# Exploring a minibinder interface with SelB

Our target was an actinomycete protein containing the fourth winged-helix domain of elongation factor SelB. The site spanned several helices and neighbouring loops, where arginines lay among nonpolar side chains.

Target sequence: MFHAPDADELASLGLGTRELAAAERTGRLLRLHDGIVLLPTAPALAMRTLTRLEQPFTTSQAQQALNTTRRIVVPLLEYLDSRVWTRRLDANHRVVVGQNH

We began with this helical, 92-residue minibinder: SLFELFDEIAEILKKLPKTSDKKTARRFRKKYTRLVEAGEKIEDGSEEEIDALWEAFGELSVEEDDFDEETQEKLEKIGQKMMIVLQKLDNS

The two are predicted to dock like this:
């Protein structure tokens, strides 16, 4: 779920720039910054996992809990911040919005 | 409650502007139906039942650029409330 194909893997699947834009527009994939592509359900499923962590949680704790890499977890967390599903407290700490605080 | 939030989404869908893209509205209605079905299937609150509900919510929560700004804002607010409800189900 929280693993993203690189440019060569996307090309092998026939997903060039136009195909990626079309799939994103129809909700078949989600593009994050830095060229990261995830399934559209990934942010919500990440939230389910992050909700179970002790709050506040660190970027490293999120990476570990989601079984993913820093390349993926950083833009994913920034996306969650932009949706106001998480809130950044400092350089390394976040909370899930709406949990007792 | 969960089903009160489903009703709020249903009301928004009834009031969609005529200018809304029909294919976008149809896709969203299918996702909404799957979400309601997942909610109706909850019996014991098993991890599998709640996981299916989270997945259906995840599919629905993708932002749709083809809805007008007012509709997008309403759906986003409902989605935030729904996430709180789903979090409570996981912890009960």
């Amino acid at each position: 779920m929280f693993h993203a194909p690189d440019a060569d893997e996307l090309a092998s699947l026939g997903l060039g720039t136009r195909e990626l834009a079309a799939a994103e527009r129809t909700g078949r994939l989600l593009r994050l910054h830095d060229g990261i592509v995830l399934l559209p359900t990934a942010p919500a499923l990440a939230m389910r996992t992050l909700t179970r962590l002790e709050q506040p949680f660190t970027t490293s704790q999120a990476q570990q809990a989601l079984n993913t890499t820093r390349r993926i977890v950083v833009p994913l967390l920034e996306y969650l911040d932009s949706r106001v599903w998480t809130r950044r407290l400092d350089a390394n700490h976040r909370v899930v919005v709406g949990q007792n605080h | 409650s969960l089903f009160e939030l489903f009703d709020e989404i249903a009301e928004i869908l009834k009031k969609l502007p005529k200018t809304s893209d029909k294919k976008t509205a149809r896709r969203f209605r299918k996702k909404y139906t799957r979400l309601v079905e997942a909610g109706e299937k909850i019996e014991d609150g098993s991890e599998e039942e709640i996981d299916a509900l989270w997945e259906a919510f995840g599919e629905l929560s993708v932002e749709e650029d083809d809805f007008d700004e007012e509709t997008q804002e309403k759906l986003e607010k409902i989605g935030q409330k729904m996430m709180i409800v789903l979090q409570k189900l996981d912890n009960s």

All structures and outcomes were computed rather than measured, with each mutant's effect inferred from its predicted interface.

## 1. R27K, F57G and E76D

On the binder, Arg27 grazed target Arg25, Phe57 rested against target Ala44, and Glu76 formed a salt bridge with target Arg83. With all three replaced, predicted affinity fell sharply. No reliable binding arrangement emerged. Glycine may have both removed packing and loosened helix 3, but no mutation could be blamed individually.

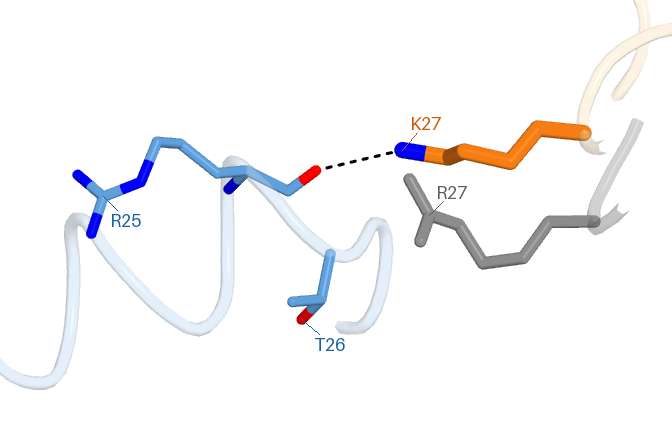
R27K is shown near target Arg25 and Thr26, with the old side chain gray, the new one orange and target residues blue. In every panel, a dashed line is a polar contact in that particular model; the text counts only contacts that most of the models share.

## 2. E47H, D51S and E63R

The binder's Glu47, Asp51 and Glu63 paired with target Arg52, Arg48 and Arg83, respectively. This mutant badly underperformed the starting design in silico and could not be placed with confidence. Removing three acids and adding a positive charge probably suited the arginine-rich surface poorly.

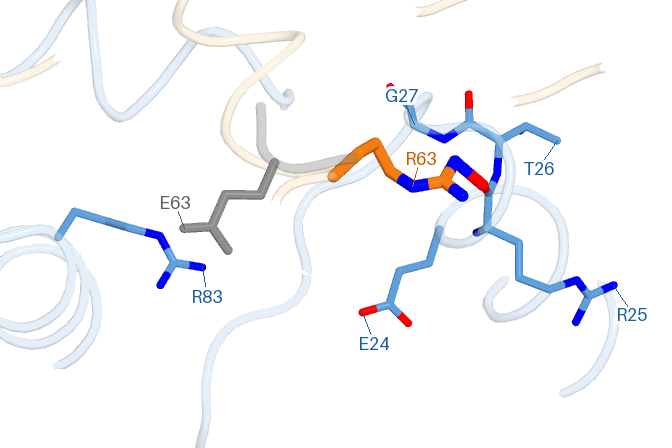
E63R is shown with target Glu24 through Gly27 and Arg83.

## 3. A25L, E63M and M83L

Binder Ala25 had no consistent partner, Glu63 paired with target Arg83, and Met83 lay against target Met47 and Trp85. The modelled interface improved, making this the best design so far.

Binder Leu83 kept both nonpolar partners, while Leu25 and Met63 made no lasting contact. Binder Val62 gained packing against target Leu30 and Pro43, as did Glu64 against target Arg83. Leucine may have fitted its patch better, though the three mutations were not separated.

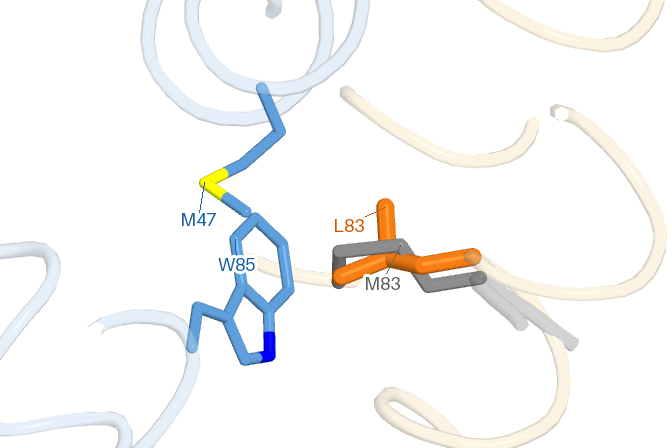
M83L is shown beside target Met47 and Trp85.

## 4. F57M

The binder's Phe57 now touched target Ala44 and Trp85. With methionine there, predicted binding was weaker. The new side chain kept Trp85 but lost Ala44, suggesting that a flexible chain spanned the pair less well than a flat ring.

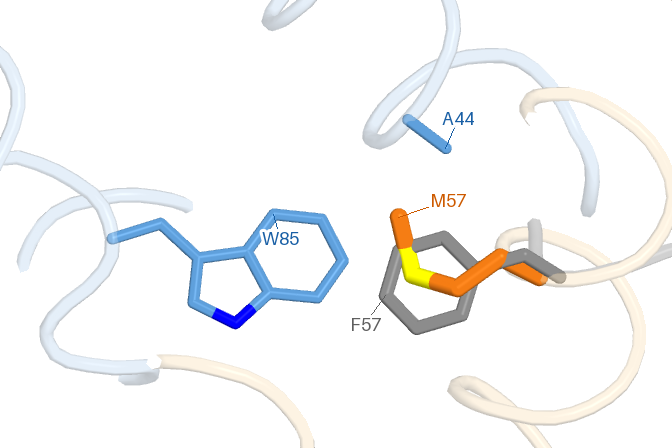
F57M is shown with target Ala44 and Trp85.

## 5. F57Y

What about adding a hydroxyl to that same ring beside target Ala44 and Trp85? Predicted affinity fell. Tyrosine also held only Trp85, so an aromatic ring alone seemed insufficient; perhaps the hydroxyl nudged it out of place.

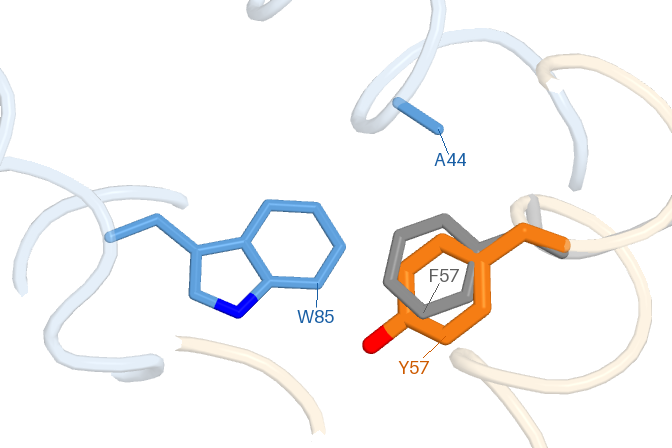
F57Y is shown with target Ala44 and Trp85.

## 6. E55M, E76Q and D90E

Binder Glu55 brushed target Thr41, Glu76 leaned on target Arg83, and Asp90 paired with target Arg48. The modelled interface deteriorated. Glu90 formed salt bridges with target Arg48 and Arg52, but Met55 had no regular partner and Gln76 only skimmed target Arg83 and Val84. Losing two acids may have outweighed the longer reach of the third.

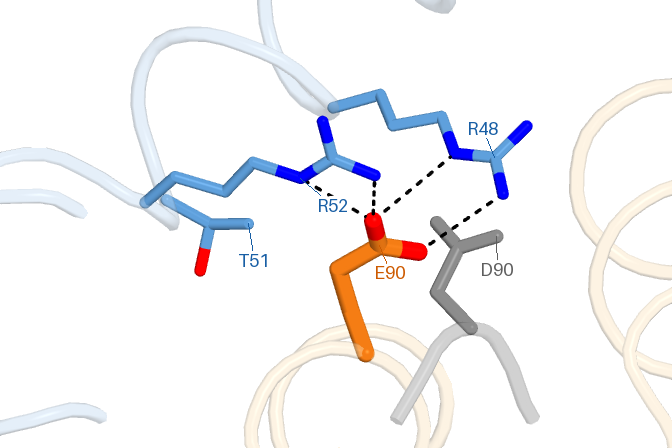
D90E is shown with target Arg48, Thr51 and Arg52.

## 7. D90K

Here a single mutation reversed the charge of binder Asp90, a salt-bridge partner of target Arg48. The mutant was predicted to bind far more weakly. Lys90 hydrogen-bonded to the backbone of target Thr51, but the salt bridge was gone. A positive charge was probably unwelcome so near target Arg48 and Arg52.

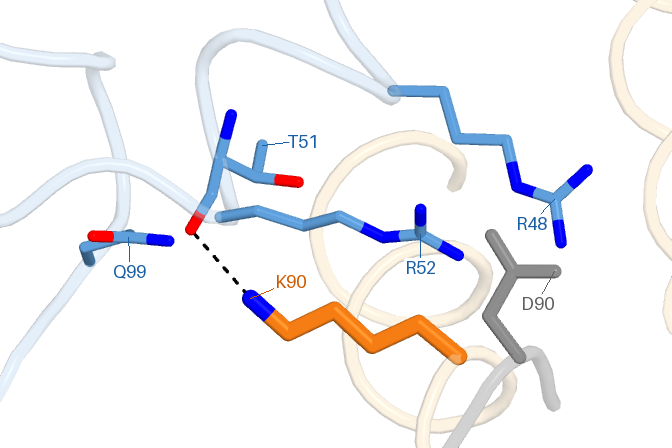
D90K is shown among target Arg48, Thr51, Arg52 and Gln99.

## 8. Q72F

Binder Gln72, on helix 4, had no persistent contact with the target. With phenylalanine there, predicted affinity was essentially unchanged, and the mutation was not kept. The ring only grazed target Arg83, presumably burying too little surface to matter.

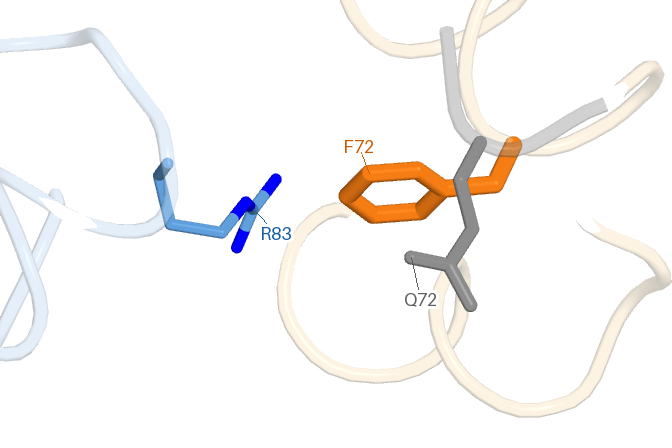
Q72F is shown near target Arg83.

## 9. E64Y

Binder Glu64 lay against target Arg83 and formed a salt bridge with it. The tyrosine mutant outperformed the best design so far in silico and took its place.

Tyr64 itself scarcely reached Arg83. Elsewhere, however, binder Glu47 gained salt bridges to target Arg48 and Arg52, and binder Trp54 gained packing against target Met47. The benefit may therefore have been indirect, arising from how helix 3 settled.

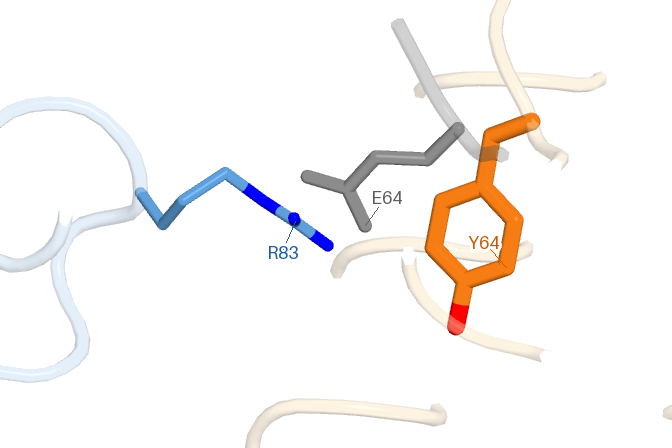
E64Y is shown near target Arg83.

## 10. G58S

Binder Gly58 lightly touched target Pro40, Thr41 and Ala44. With serine, predicted binding was much weaker. Ser58 hydrogen-bonded to the target backbone at Pro40 and Ala44, yet binder Phe57 lost its hold on Ala44 and binder Glu47 lost both salt bridges. Even a small side chain apparently disturbed this close approach, costing more than its hydrogen bonds returned.

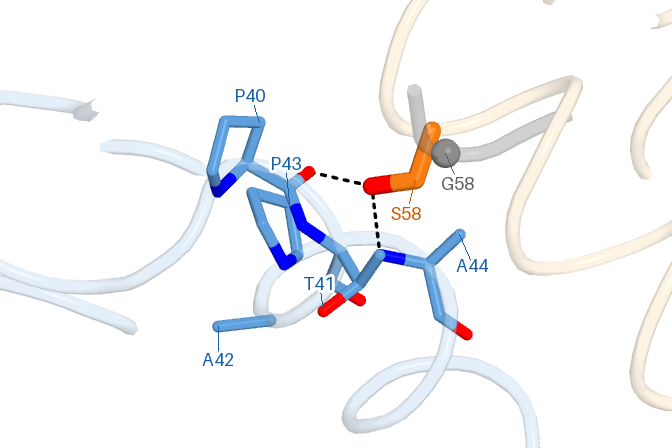
G58S is shown with target Pro40 through Ala44.

## 11. W54L

The binder's Trp54 spread across target Ala44, Met47 and Arg48. On changing it to leucine, the modelled interface deteriorated greatly. Leu54 kept Ala44 and Arg48 but exchanged Met47 for target Leu45. The smaller side chain probably could not replace the broad face of the indole ring.

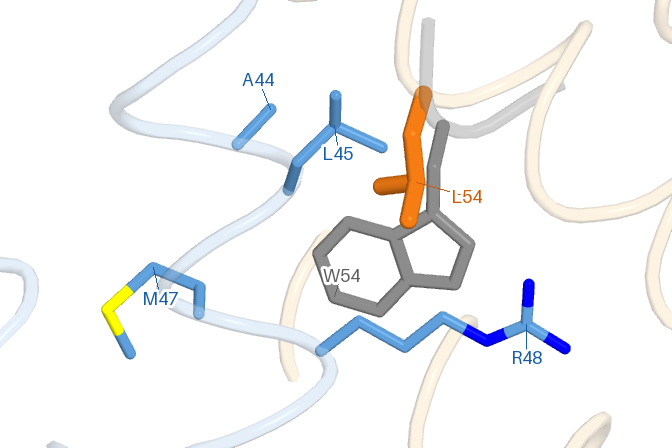
W54L is shown with target Ala44, Leu45, Met47 and Arg48.

## 12. D66K

Binder Asp66 made only glancing contact with target Arg25. Predicted affinity rose with lysine, and this became the best design so far. Lys66 lay along Arg25 and hydrogen-bonded to the backbone of target Glu24, while binder Glu55 gained packing against target Thr41. Lysine's length and amino group likely let it engage a carbonyl that aspartate could not.

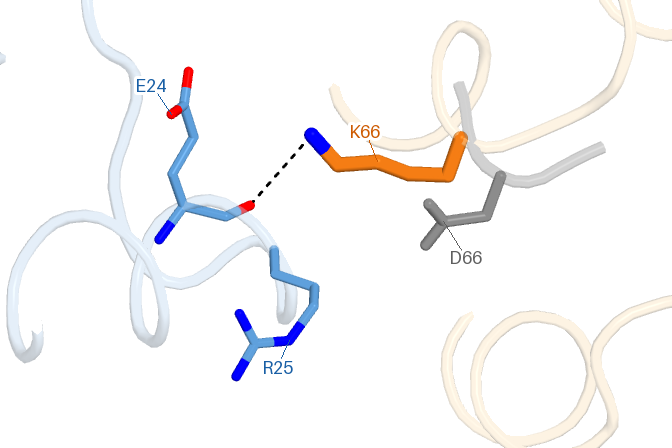
D66K is shown beside target Glu24 and Arg25.

## 13. E43K, W54L and E76I

Binder Glu43, in a loop, had no stable partner, and Trp54 covered target Ala44, Met47 and Arg48. Binder Glu76 paired with target Arg83 and hydrogen-bonded to target Trp85. Predicted affinity fell steeply.

The binder shifted, putting Leu54 on target Thr41 and Leu45, and Ile76 on target Val84; Lys43 remained unengaged. Binder Glu47 and Asp51 lost their salt bridges. Removing two anchors together may have let the helices slide.

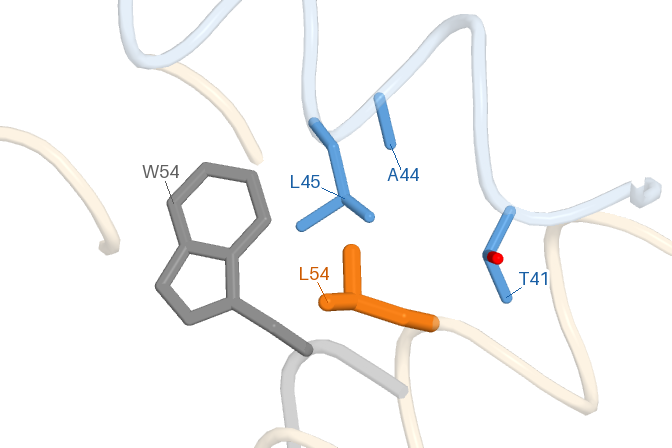
W54L is shown with target Thr41, Ala44 and Leu45, with the old binder overlaid on the new pose.

## 14. S61M, V62A and E76I

Binder Ser61 made a backbone hydrogen bond with target Arg83 and touched Trp85, the same two residues that Glu76 engaged. Binder Val62 sat against target Leu30 and Pro40. This mutant underperformed in silico.

Met61 kept only Trp85, Ala62 kept only Pro40, and Ile76 rested on target Arg83 and Val84. Lost polar bonds and reduced packing could each have contributed.

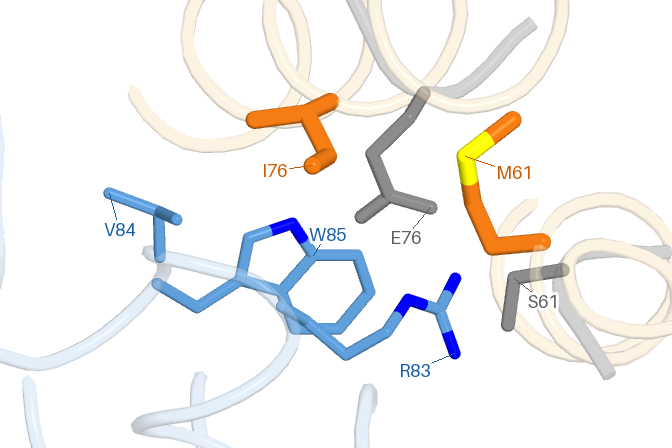
E76I and S61M are shown with target Arg83, Val84 and Trp85.

## 15. E59A

Binder Glu59 rested against target Thr41. Trimmed to alanine, the design was predicted to bind much more weakly, and its placement became uncertain. That one contact did not readily explain so large an effect.

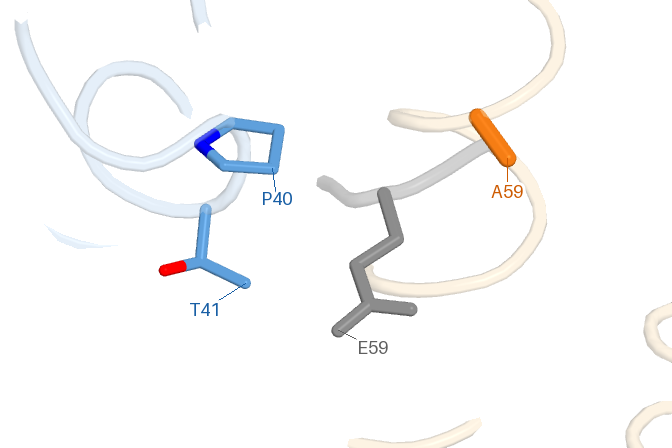
E59A is shown near target Pro40 and Thr41, with the mutant overlaid on the earlier design's pose.

## 16. W54L

Leucine again replaced binder Trp54, which covered target Ala44, Met47 and Arg48, this time as the sole mutation in the Lys66 design. Predicted binding was weaker. Leu54 retained only Arg48. Every leucine mutant at this position lost its contact with Met47, supporting the idea that tryptophan's reach mattered.

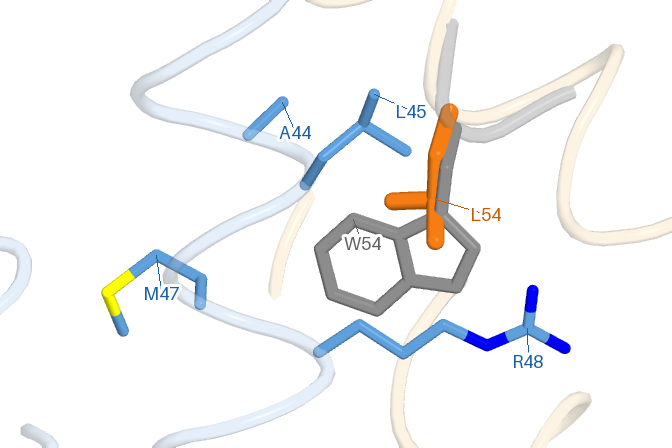
W54L is shown among target Ala44, Leu45, Met47 and Arg48.

## What this target wanted

The overall best design carried A25L, E63M, E64Y, D66K and M83L. It was predicted to bind far more tightly than the start, with a confidently modelled interface.

Final sequence: SLFELFDEIAEILKKLPKTSDKKTLRRFRKKYTRLVEAGEKIEDGSEEEIDALWEAFGELSVMYDKFDEETQEKLEKIGQKMLIVLQKLDNS

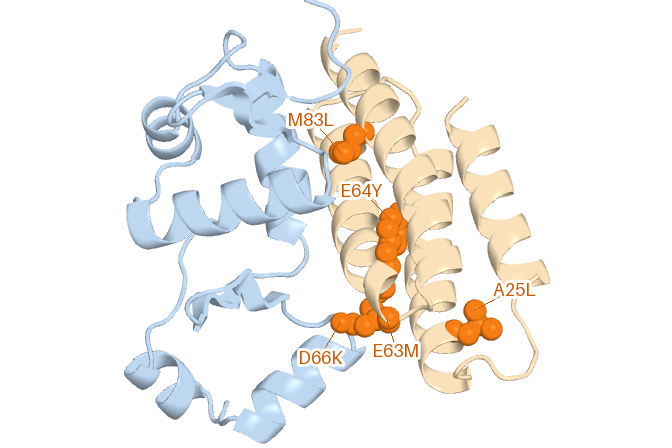
The final complex is shown with the target pale blue, the binder pale orange and side chains that differ from the start as orange spheres.

The predictions favored a nonpolar centre on binder helices 3 and 4: tryptophan at 54, phenylalanine at 57 and an aliphatic side chain at 83, together covering target Ala44, Met47 and Trp85. Glycine at 58 seemed to permit a close approach.

Around that centre, they favored acids at binder positions 47, 51 and 90 facing target Arg48 and Arg52, and at 76 facing target Arg83, although only position 90 was tested alone. They also preferred binder Glu59, Tyr64 and a lysine at 66 reaching the target backbone.

The changes to avoid, by these predictions, were shrinking binder Trp54 or Glu59, swapping Phe57 for methionine or tyrosine, crowding position 58, and putting a positive charge at 90.